User: The target is an Rha family transcriptional regulator from Enterobacteriaceae.

Target sequence: MMLSTEIRMTSSEIAELTGKKHKNVIADCRTVFEALNLQSADFSADYIDAQKEFILDRDLTMTLVMGYSIPLRHRVARRLRELESLRGAMGMRVFEEVAA

Starting antibody Fv, numbered sequentially along each chain: VH: QVQLVQSGGEVKKPGASVKVSCKASGYTFTRYYISWVRQAPGQGLEWMGWIYPGNGNTNYEQKFQGRVTMTTDTSTGTAYMELRSLTSDDTAVYYCARENLFRKGTDGIDGMDVWGQGTTVTVSS VL: DIQLTQSPDSLAVSLGERATINCKSSQSLYDDFFDANYLAWYQQKPGQPPKLLIYWASTRASGVPDRFSGSGSGTDFTLTISSLQAEDVAVYYCQQDFSEPVTFGGGTKVDIK

Structure prediction before any mutation:
């Protein structure tokens, strides 16, 4: 059982944002995992009725896209900031309720 | 009734440009890649690149980088390939092909499953 | 870049006999994440565009007769026509999409003996 509020991106989302084929993003992810001595199975999300994908935290996402062209890494970086901004806004609401 | 219909053949002089159109029908244009493949007379197939109409992203084979531009018009469901600075080595039949999305792990299909009829481009002085 | 080498360049086979076409890749085309070999086979008749026969090394495309089968994994792949028909006279190409650039084999011409 796992509960997580961490910002995450999927390989499918990265493929959509970058226009790369999903299988090519998967291959890029495996290169990153191998270089960092990580097990790719730890990041795999297998679904019954949807295509298999990787789920990456912020640091792995940024590591991945640093090898991409400047426009592509900018798109992914902006999306991560948007997600972080939404998480921060949610955190401020909780803080305001507790303080009151 | 999925169909790709290409523009007619063209004769060009060295140094000119050509723009080939590929009109798609019978499917959701923005959900599939369009690849361009050429075939010189008596030769095999040579991949030139693809465009994804959903976001306009392209990937060009290095041989054509700087000489090719692939675009789409999503309102008409039409893909275009422009090849510049033509030489006699560019004489070929140019095909567009719908590239099926990979979905292994679900019941998906892969490959270039629908092809246009081809557009003959002849480059001669 | 991944090179695909087809053999033979041409093949003459009697009607009703087996035709076998080989495709060898300079690198493995196997993706263990999706459990797929990214190798396709196309048939091209004179004056026509290519027609997809096989994808993922062994999966027949819709409408392709049962006499066409693909096999192999990794670097070595085979297209088999179990009982050659007159309409099977064509050039056959293998194609990989394991990595870009997408590349094709040089083709194998199949004729009736």
């Amino acid at each position: 059982m796992m509960l997580s509020t961490e910002i995450r991106m999927t390989s499918s989302e990265i493929a959509e944002l970058t226009g790369k084929k999903h299988k090519n993003v998967i291959a890029d992810c495996r290169t990153v995992f191998e270089a960092l001595n990580l097990q790719s199975a730890d990041f795999s999300a297998d679904y019954i009725d949807a295509q298999k994908e990787f789920i990456l935290d912020r640091d792995l996402t940024m590591t991945l896209v640093m090898g991409y062209s400047i426009p592509l890494r900018h798109r992914v970086a902006r999306r991560l900031r948007e997600l972080e901004s939404l998480r921060g806004a949610m955190g401020m609401r909780v803080f305001e309720e507790v303080a009151a | 009734q999925v169909q790709l219909v290409q523009s007619g053949g063209e004769v060009k002089k060295p140094g000119a440009s050509v723009k080939v159109s590929c009109k798609a029908s019978g499917y959701t244009f923005t959900r599939y890649y369009i690849s361009w493949v050429r075939q010189a007379p008596g030769q095999g197939l040579e991949w030139m690149g693809w465009i994804y109409p959903g976001n306009g992203n392209t990937n060009y084979e290095q041989k054509f980088q700087g000489r090719v531009t692939m675009t789409t018009d999503t309102s008409t469901g039409t893909a275009y390939m422009e090849l510049r600075s033509l030489t006699s080595d560019d004489t070929a039949v140019y095909y567009c092909a719908r590239e099926n999305l990979f979905r292994k792990g679900t019941d998906g299909i892969d490959g270039m499953d629908v092809w246009g009829q081809g557009t003959t481009v002849t480059v001669s002085s | 870049d991944i090179q695909l080498t087809q053999s033979p360049d041409s093949l003459a086979v009697s009607l009703g006999e087996r035709a076998t076409i080989n495709c060898k890749s300079s690198q493995s085309l196997y993706d263990d994440f999706f459990d797929a070999n990214y190798l396709a086979w196309y048939q091209q008749k004179p004056g026509q565009p290519p027609k997809l026969l096989i994808y993922w090394a062994s999966t027949r495309a819709s409408g392709v007769p049962d006499r066409f089968s693909g096999s192999g994994s990794g670097t070595d792949f085979t297209l088999t026509i179990s009982s050659l028909q007159a309409e099977d006279v064509a050039v056959y190409y293998c194609q990989q999409d394991f990595s870009e650039p997408v590349t094709f084999g040089g083709g194998t011409k199949v004729d009736i003996k």

Reply: All structures and effects on binding here are computed predictions, and none has been confirmed by experiment.

User: What does heavy N55T/N57A/R103I do in the first trial?

Reply: It is predicted to strengthen binding. Heavy T55 packs on target R75 and heavy I103 on target Q51, where the old side chains hardly reached the target. Heavy A57 gives up the asparagine's hydrogen bond to the target T18 backbone. The added packing may outweigh that loss, though no replacement is tested alone. This design becomes the reference.

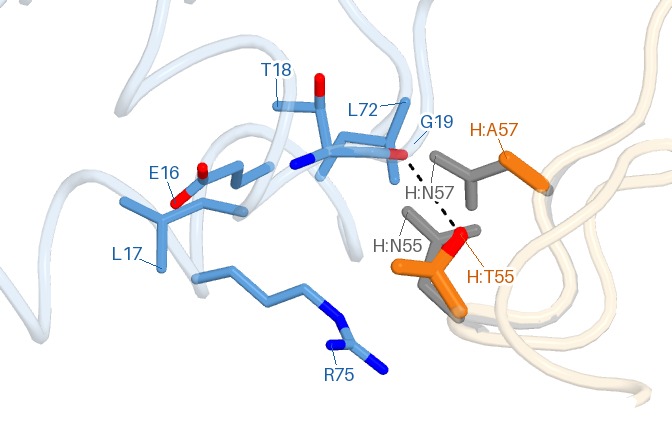
Heavy N55T/N57A near target T18, G19 and R75, with the old binder laid onto the new pose, old side chains gray, new ones orange and target residues blue. Dashes in these pictures mark polar contacts in a single prediction; the discussion ignores those that don't recur across predictions.

User: What about heavy W50G/L101M?

Reply: Predicted binding is improved, and both replacements are kept. Heavy L101 in CDR-H3 had no stable contact, whereas the longer, flexible methionine lies against target A15, G19, K20 and K21 and forms a backbone hydrogen bond with target H22. Heavy G50 loses only a faint touch on target G19. Heavy Y52 and T55 settle onto target E16, while heavy Y33 loses backbone bonds to the target, so the gain may reflect a wider rearrangement.

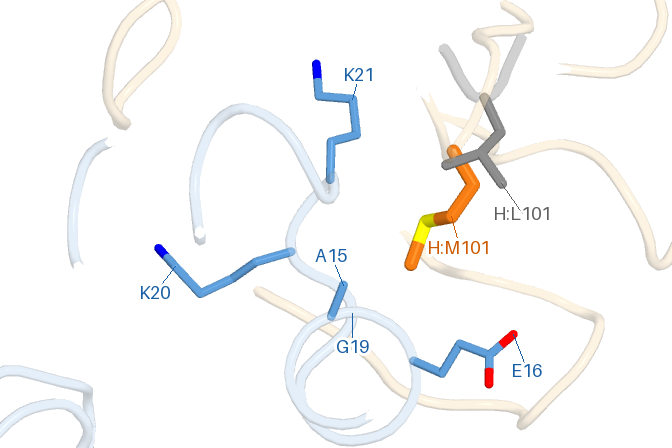
Heavy L101M beside target A15, G19, K20 and K21.

User: And heavy Y52F/A57G/M101I with light F98L?

Reply: The set is predicted to weaken binding, so the reference stands. Heavy I101 keeps target K21 and H22 but reaches less surface than methionine. Heavy F52 shifts from target E16 to G19, heavy G57 leaves target T18, and light L98 loses the phenylalanine's hold on target N24 and A27. A new salt bridge from heavy R31 to target E16 apparently cannot compensate.

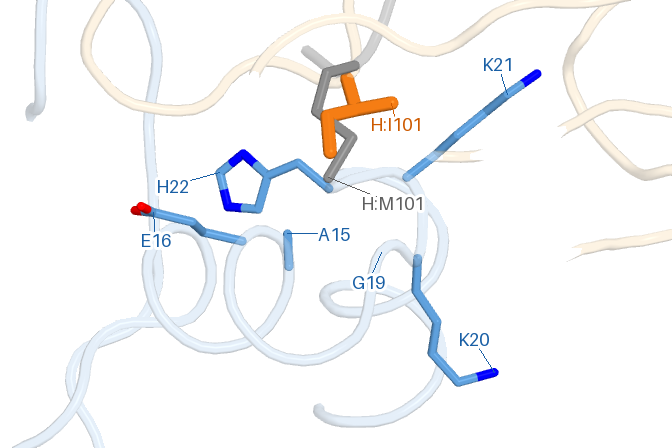
Heavy M101I near target A15, K21 and H22.

User: What happens with light F33N alone?

Reply: Predicted binding is reduced. The phenylalanine in CDR-L1 packs on target I26, K52, E53 and F54, with a backbone hydrogen bond to K52. Asparagine retains only I26, which suggests that this patch needs a large nonpolar side chain. Light F33 stays.

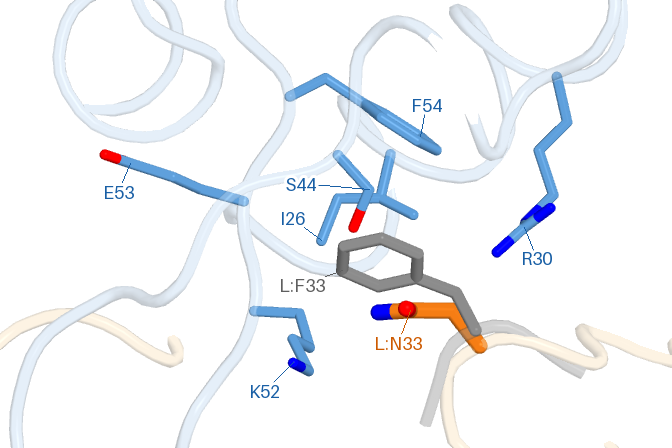
Light F33N among target I26, K52, E53 and F54.

User: How does light F33V/F34G compare with the reference?

Reply: It is predicted to weaken binding and is dropped. Light V33 still packs on target I26, K52 and F54, but loses E53 and the backbone bond. Light G34 gives up the ring's glancing contacts, and heavy F102 comes away from target Q51. Either the smaller side chain or a looser, glycine-containing loop could be responsible.

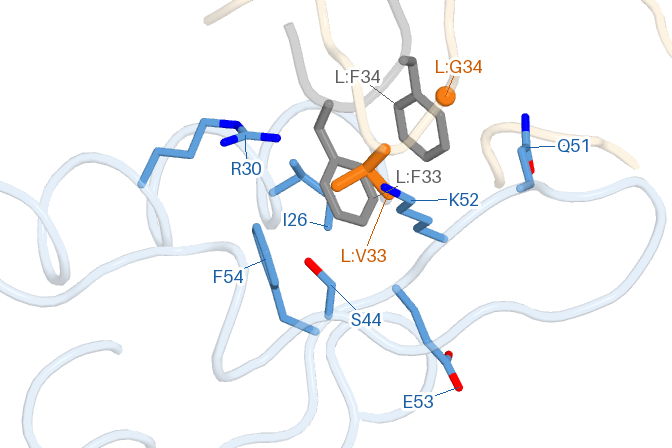
Light F33V/F34G facing target I26, Q51, K52 and F54.

User: What about heavy I103T with light F34W?

Reply: Predicted binding is essentially unchanged, and neither is kept. Light W34 packs on target Q51 and K52, which phenylalanine only brushed. Heavy T103 largely loses the isoleucine's packing on target K23, and heavy F102 leaves target Q51. The gains and losses may cancel.

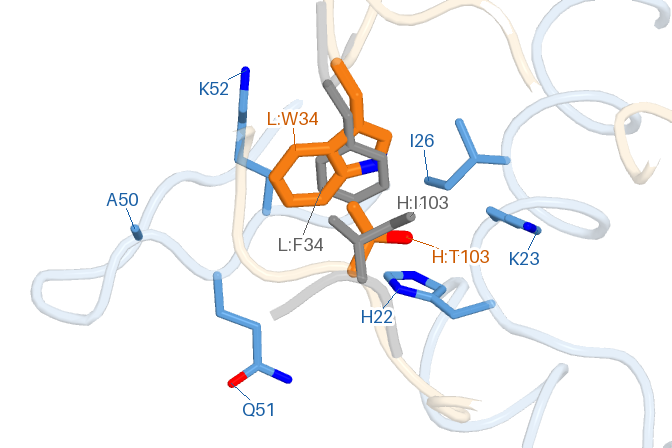
Light F34W and heavy I103T around target K23, Q51 and K52.

User: What does light F98L do by itself?

Reply: This replacement is predicted to strengthen binding and joins the reference. Leucine in CDR-L3 makes the same backbone hydrogen bond to target N24 and packs on target A27 as phenylalanine did, so the contacts do not explain the gain. The result does suggest that the third trial's loss came from its heavy replacements or from the combination.

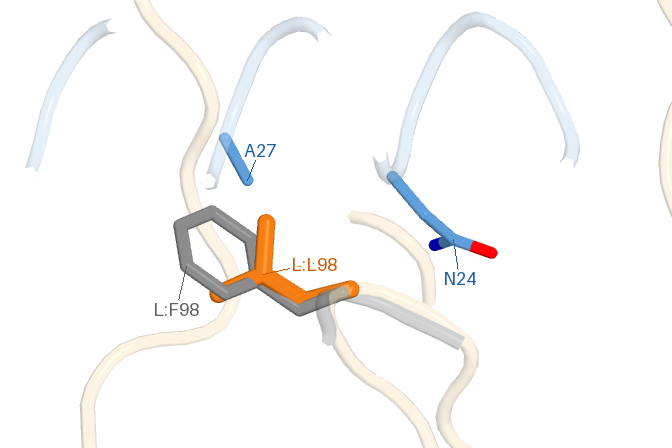
Light F98L beside target N24 and A27.

User: And light F34T?

Reply: Predicted binding stays about level, so light F34 remains. Threonine packs on target I26 just as phenylalanine does, while nearby residues add packing, including light F33 on target S44. Unlike its neighbor, light position 34 seems not to need a ring.

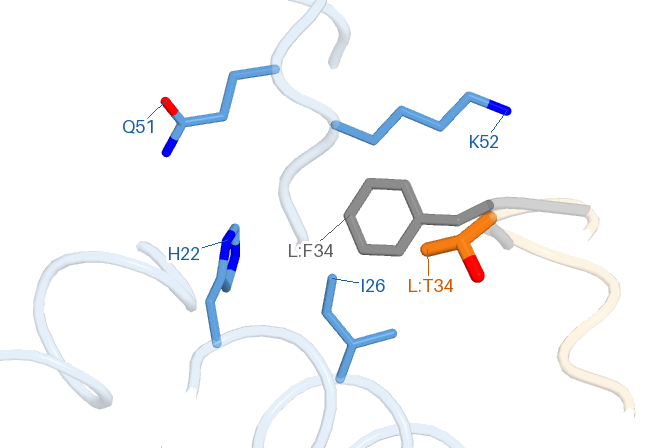
Light F34T near target H22, I26, Q51 and K52.

User: What follows from heavy Y33R/D110S with light Y30F/F33N?

Reply: Predicted binding is greatly reduced, and the set is discarded. Heavy R33 bonds to the target G19 backbone but puts a positive charge beside target K21. Heavy S110 trades a salt bridge with target K23 for a hydrogen bond. Light N33 leaves the patch around target F54, light F30 loses a faint contact with target R30, and light D32 loses its salt bridge to that arginine. Poorer charge pairing probably compounds the cost already seen for light F33N.

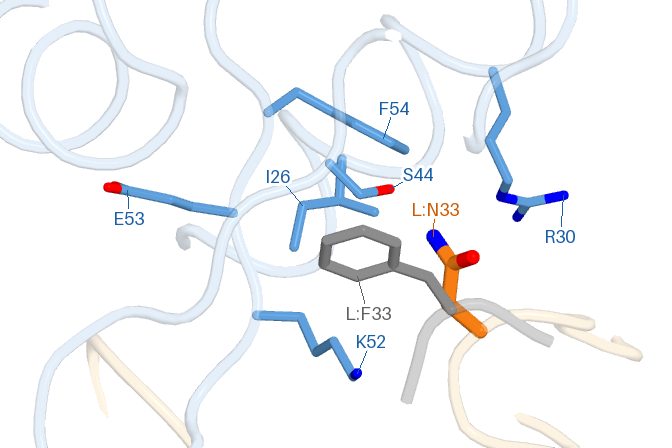
Light F33N with target I26, R30, K52 and F54.

User: How does light Y30L/D32S fare?

Reply: It leaves predicted binding about the same and is not adopted. Light S32 hydrogen-bonds to target R30 in place of the aspartate's salt bridge, and light L30 loses only a marginal contact with that residue. A neutral polar partner appears sufficient here, perhaps because the acidic light D31 is next door.

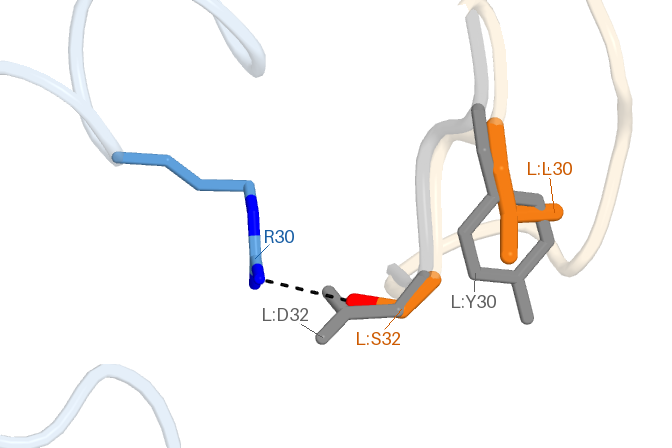
Light Y30L/D32S beside target R30.

User: What about heavy M101W with light Y38W/D97R/L98M?

Reply: They are predicted to weaken binding sharply, and the reference holds. No reliable pose emerges, so the new contacts are unknown. Light D97 formed salt bridges with target K21 and K23, which arginine would be expected to repel. Tryptophans might also crowd the sites of heavy M101 by target K21 and light Y38 by target K23, but the causes cannot be separated.

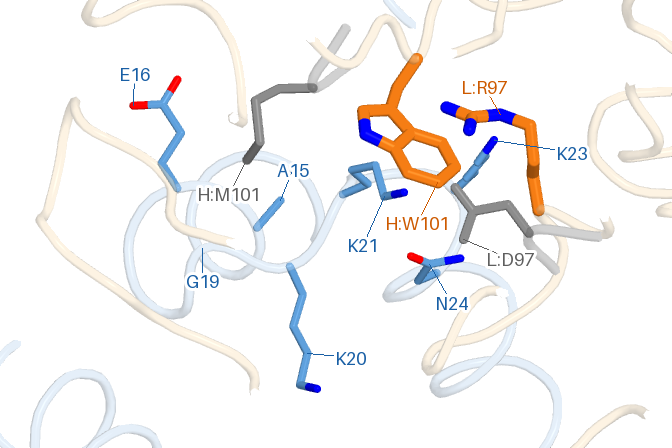
Heavy M101W and light D97R laid onto the reference pose, near target K21, K23 and N24.

User: What does heavy A57E do?

Reply: Predicted binding is reduced, so alanine stays. The glutamate forms a salt bridge with target R75, but the packing on target T18 disappears, and heavy Y52 and T55 stop packing on target E16. Reaching the arginine may pull CDR-H2 out of a better position, showing how a new charge pair can cost more than it returns.

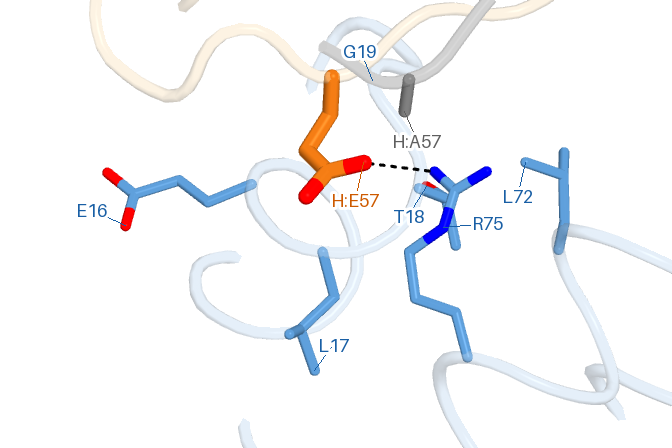
Heavy A57E near target E16, T18 and R75.

User: And heavy E99Q with light D97Y/V102Q?

Reply: Predicted binding is severely reduced, with no dependable pose, and none is carried forward. In the reference, heavy E99 pairs with target K21 and light D97 with target K21 and K23, while light V102 merely grazes K21. Removing both negative charges from these lysines is the likeliest cause, although neither loss is tested separately.

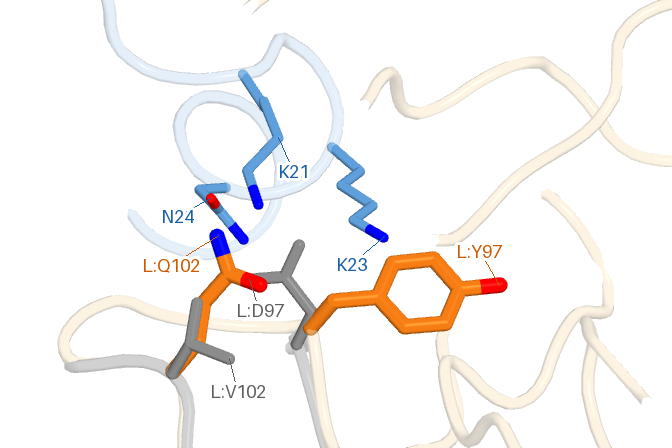
Light D97Y/V102Q laid onto the reference pose, beside target K21, K23 and N24.

User: What comes of heavy T55Y/A57S/I103N/K104H?

Reply: Predicted binding is roughly unchanged, leaving the reference in place. Heavy Y55 packs on target E16 and L17 but loses the threonine's bond to the E16 backbone, while heavy S57 bonds to the backbone of target E16 and G19. Heavy N103 loses packing on target K23, and heavy H104 gains a backbone bond to target Q51. These look like even trades.

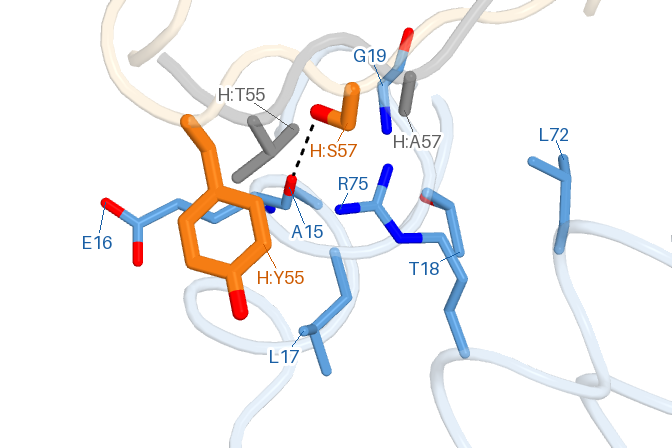
Heavy T55Y/A57S along target E16, L17, T18 and G19.

User: What about heavy G108T with light Y30L/Y38F/S99L?

Reply: The combination is predicted to strengthen binding and becomes the reference. Light L99 packs on target A27, where serine only skimmed target N24. Light F38 keeps the tyrosine's packing on target K23, light L30 remains marginal, and heavy T108 has no stable contact. Heavy K104 and light F34 also gain packing, on target Q51 and K23 respectively. Extra nonpolar contact is a plausible explanation, but no single replacement can be credited.

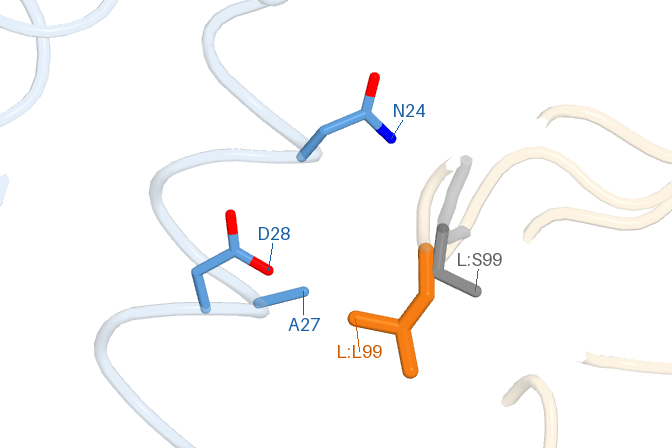
Light S99L near target N24, A27 and D28.

User: How about heavy S35M with light F38W/E100Y?

Reply: Predicted binding is much reduced, and the set is dropped. Light Y100 keeps packing on target K20 and N24 and adds K21, but loses the glutamate's salt bridge to K20. Heavy M35 now presses on target K21, and light W38 still packs on target K23. The lost charge pair, or extra bulk around the lysines, may be the cause.

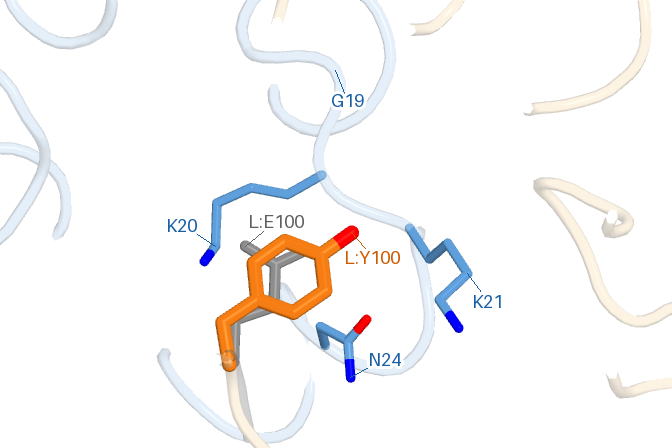
Light E100Y beside target K20, K21 and N24.

User: And heavy T55N/M101L with light L99W?

Reply: This trial is predicted to weaken binding greatly, so the reference stands. Heavy L101 exchanges target A15 for G19, and heavy N55 swaps packing on target E16 for additional backbone bonds. Light W99 packs on target A27 as leucine did. Heavy Y33 and N59 lose their packing on target G19, but these modest shifts do not readily explain so large a drop.

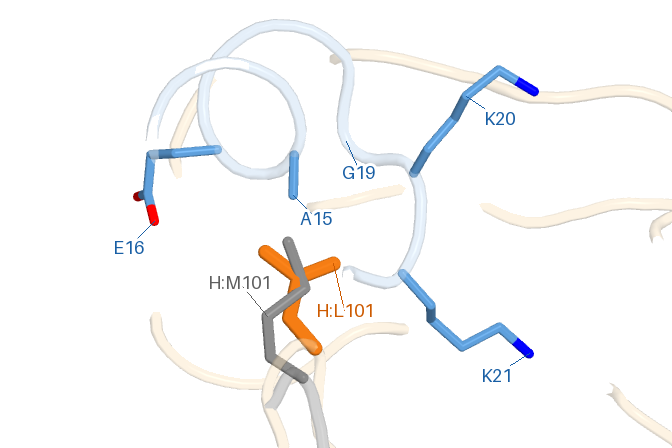
Heavy M101L near target A15, G19 and K21.

User: Which design is best overall, and what does this target want from a binder?

Reply: The best comes from the fifteenth trial, with predicted binding far stronger than at the start and a confidently modelled interface. It carries heavy W50G/N55T/N57A/L101M/R103I/G108T and light Y30L/Y38F/F98L/S99L.

Final sequence: VH: QVQLVQSGGEVKKPGASVKVSCKASGYTFTRYYISWVRQAPGQGLEWMGGIYPGTGATNYEQKFQGRVTMTTDTSTGTAYMELRSLTSDDTAVYYCARENMFIKGTDTIDGMDVWGQGTTVTVSS VL: DIQLTQSPDSLAVSLGERATINCKSSQSLLDDFFDANFLAWYQQKPGQPPKLLIYWASTRASGVPDRFSGSGSGTDFTLTISSLQAEDVAVYYCQQDLLEPVTFGGGTKVDIK

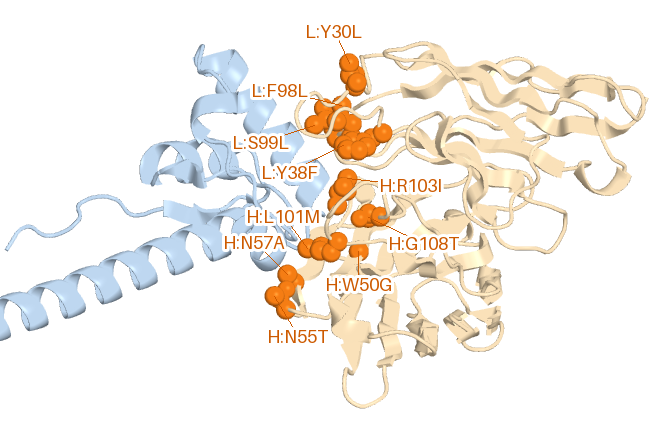
The whole final complex, with the target pale blue, the binder pale orange and side chains that differ from the start as orange spheres.

The predictions favor acidic side chains facing the target's lysines: heavy E99 at K21, light D97 at K21 and K23, heavy D110 at K23 and light E100 at K20. Every trial removing any of these fares far worse, though always alongside other replacements.

Around those charges, they favor nonpolar packing: an aromatic ring at light 33 against target I26 and F54, methionine at heavy 101 by target A15 and K21, and leucines at light 98 and 99 against target A27. Of these, light 33 and 98 have support from single replacements. Heavy 57 suits a small residue, while light 32 and 34 are more tolerant.

The predictions argue against positive charge or added bulk near the target's lysines, a small side chain at light 33, and a salt bridge to target R75 that comes at the expense of packing on target E16 and T18.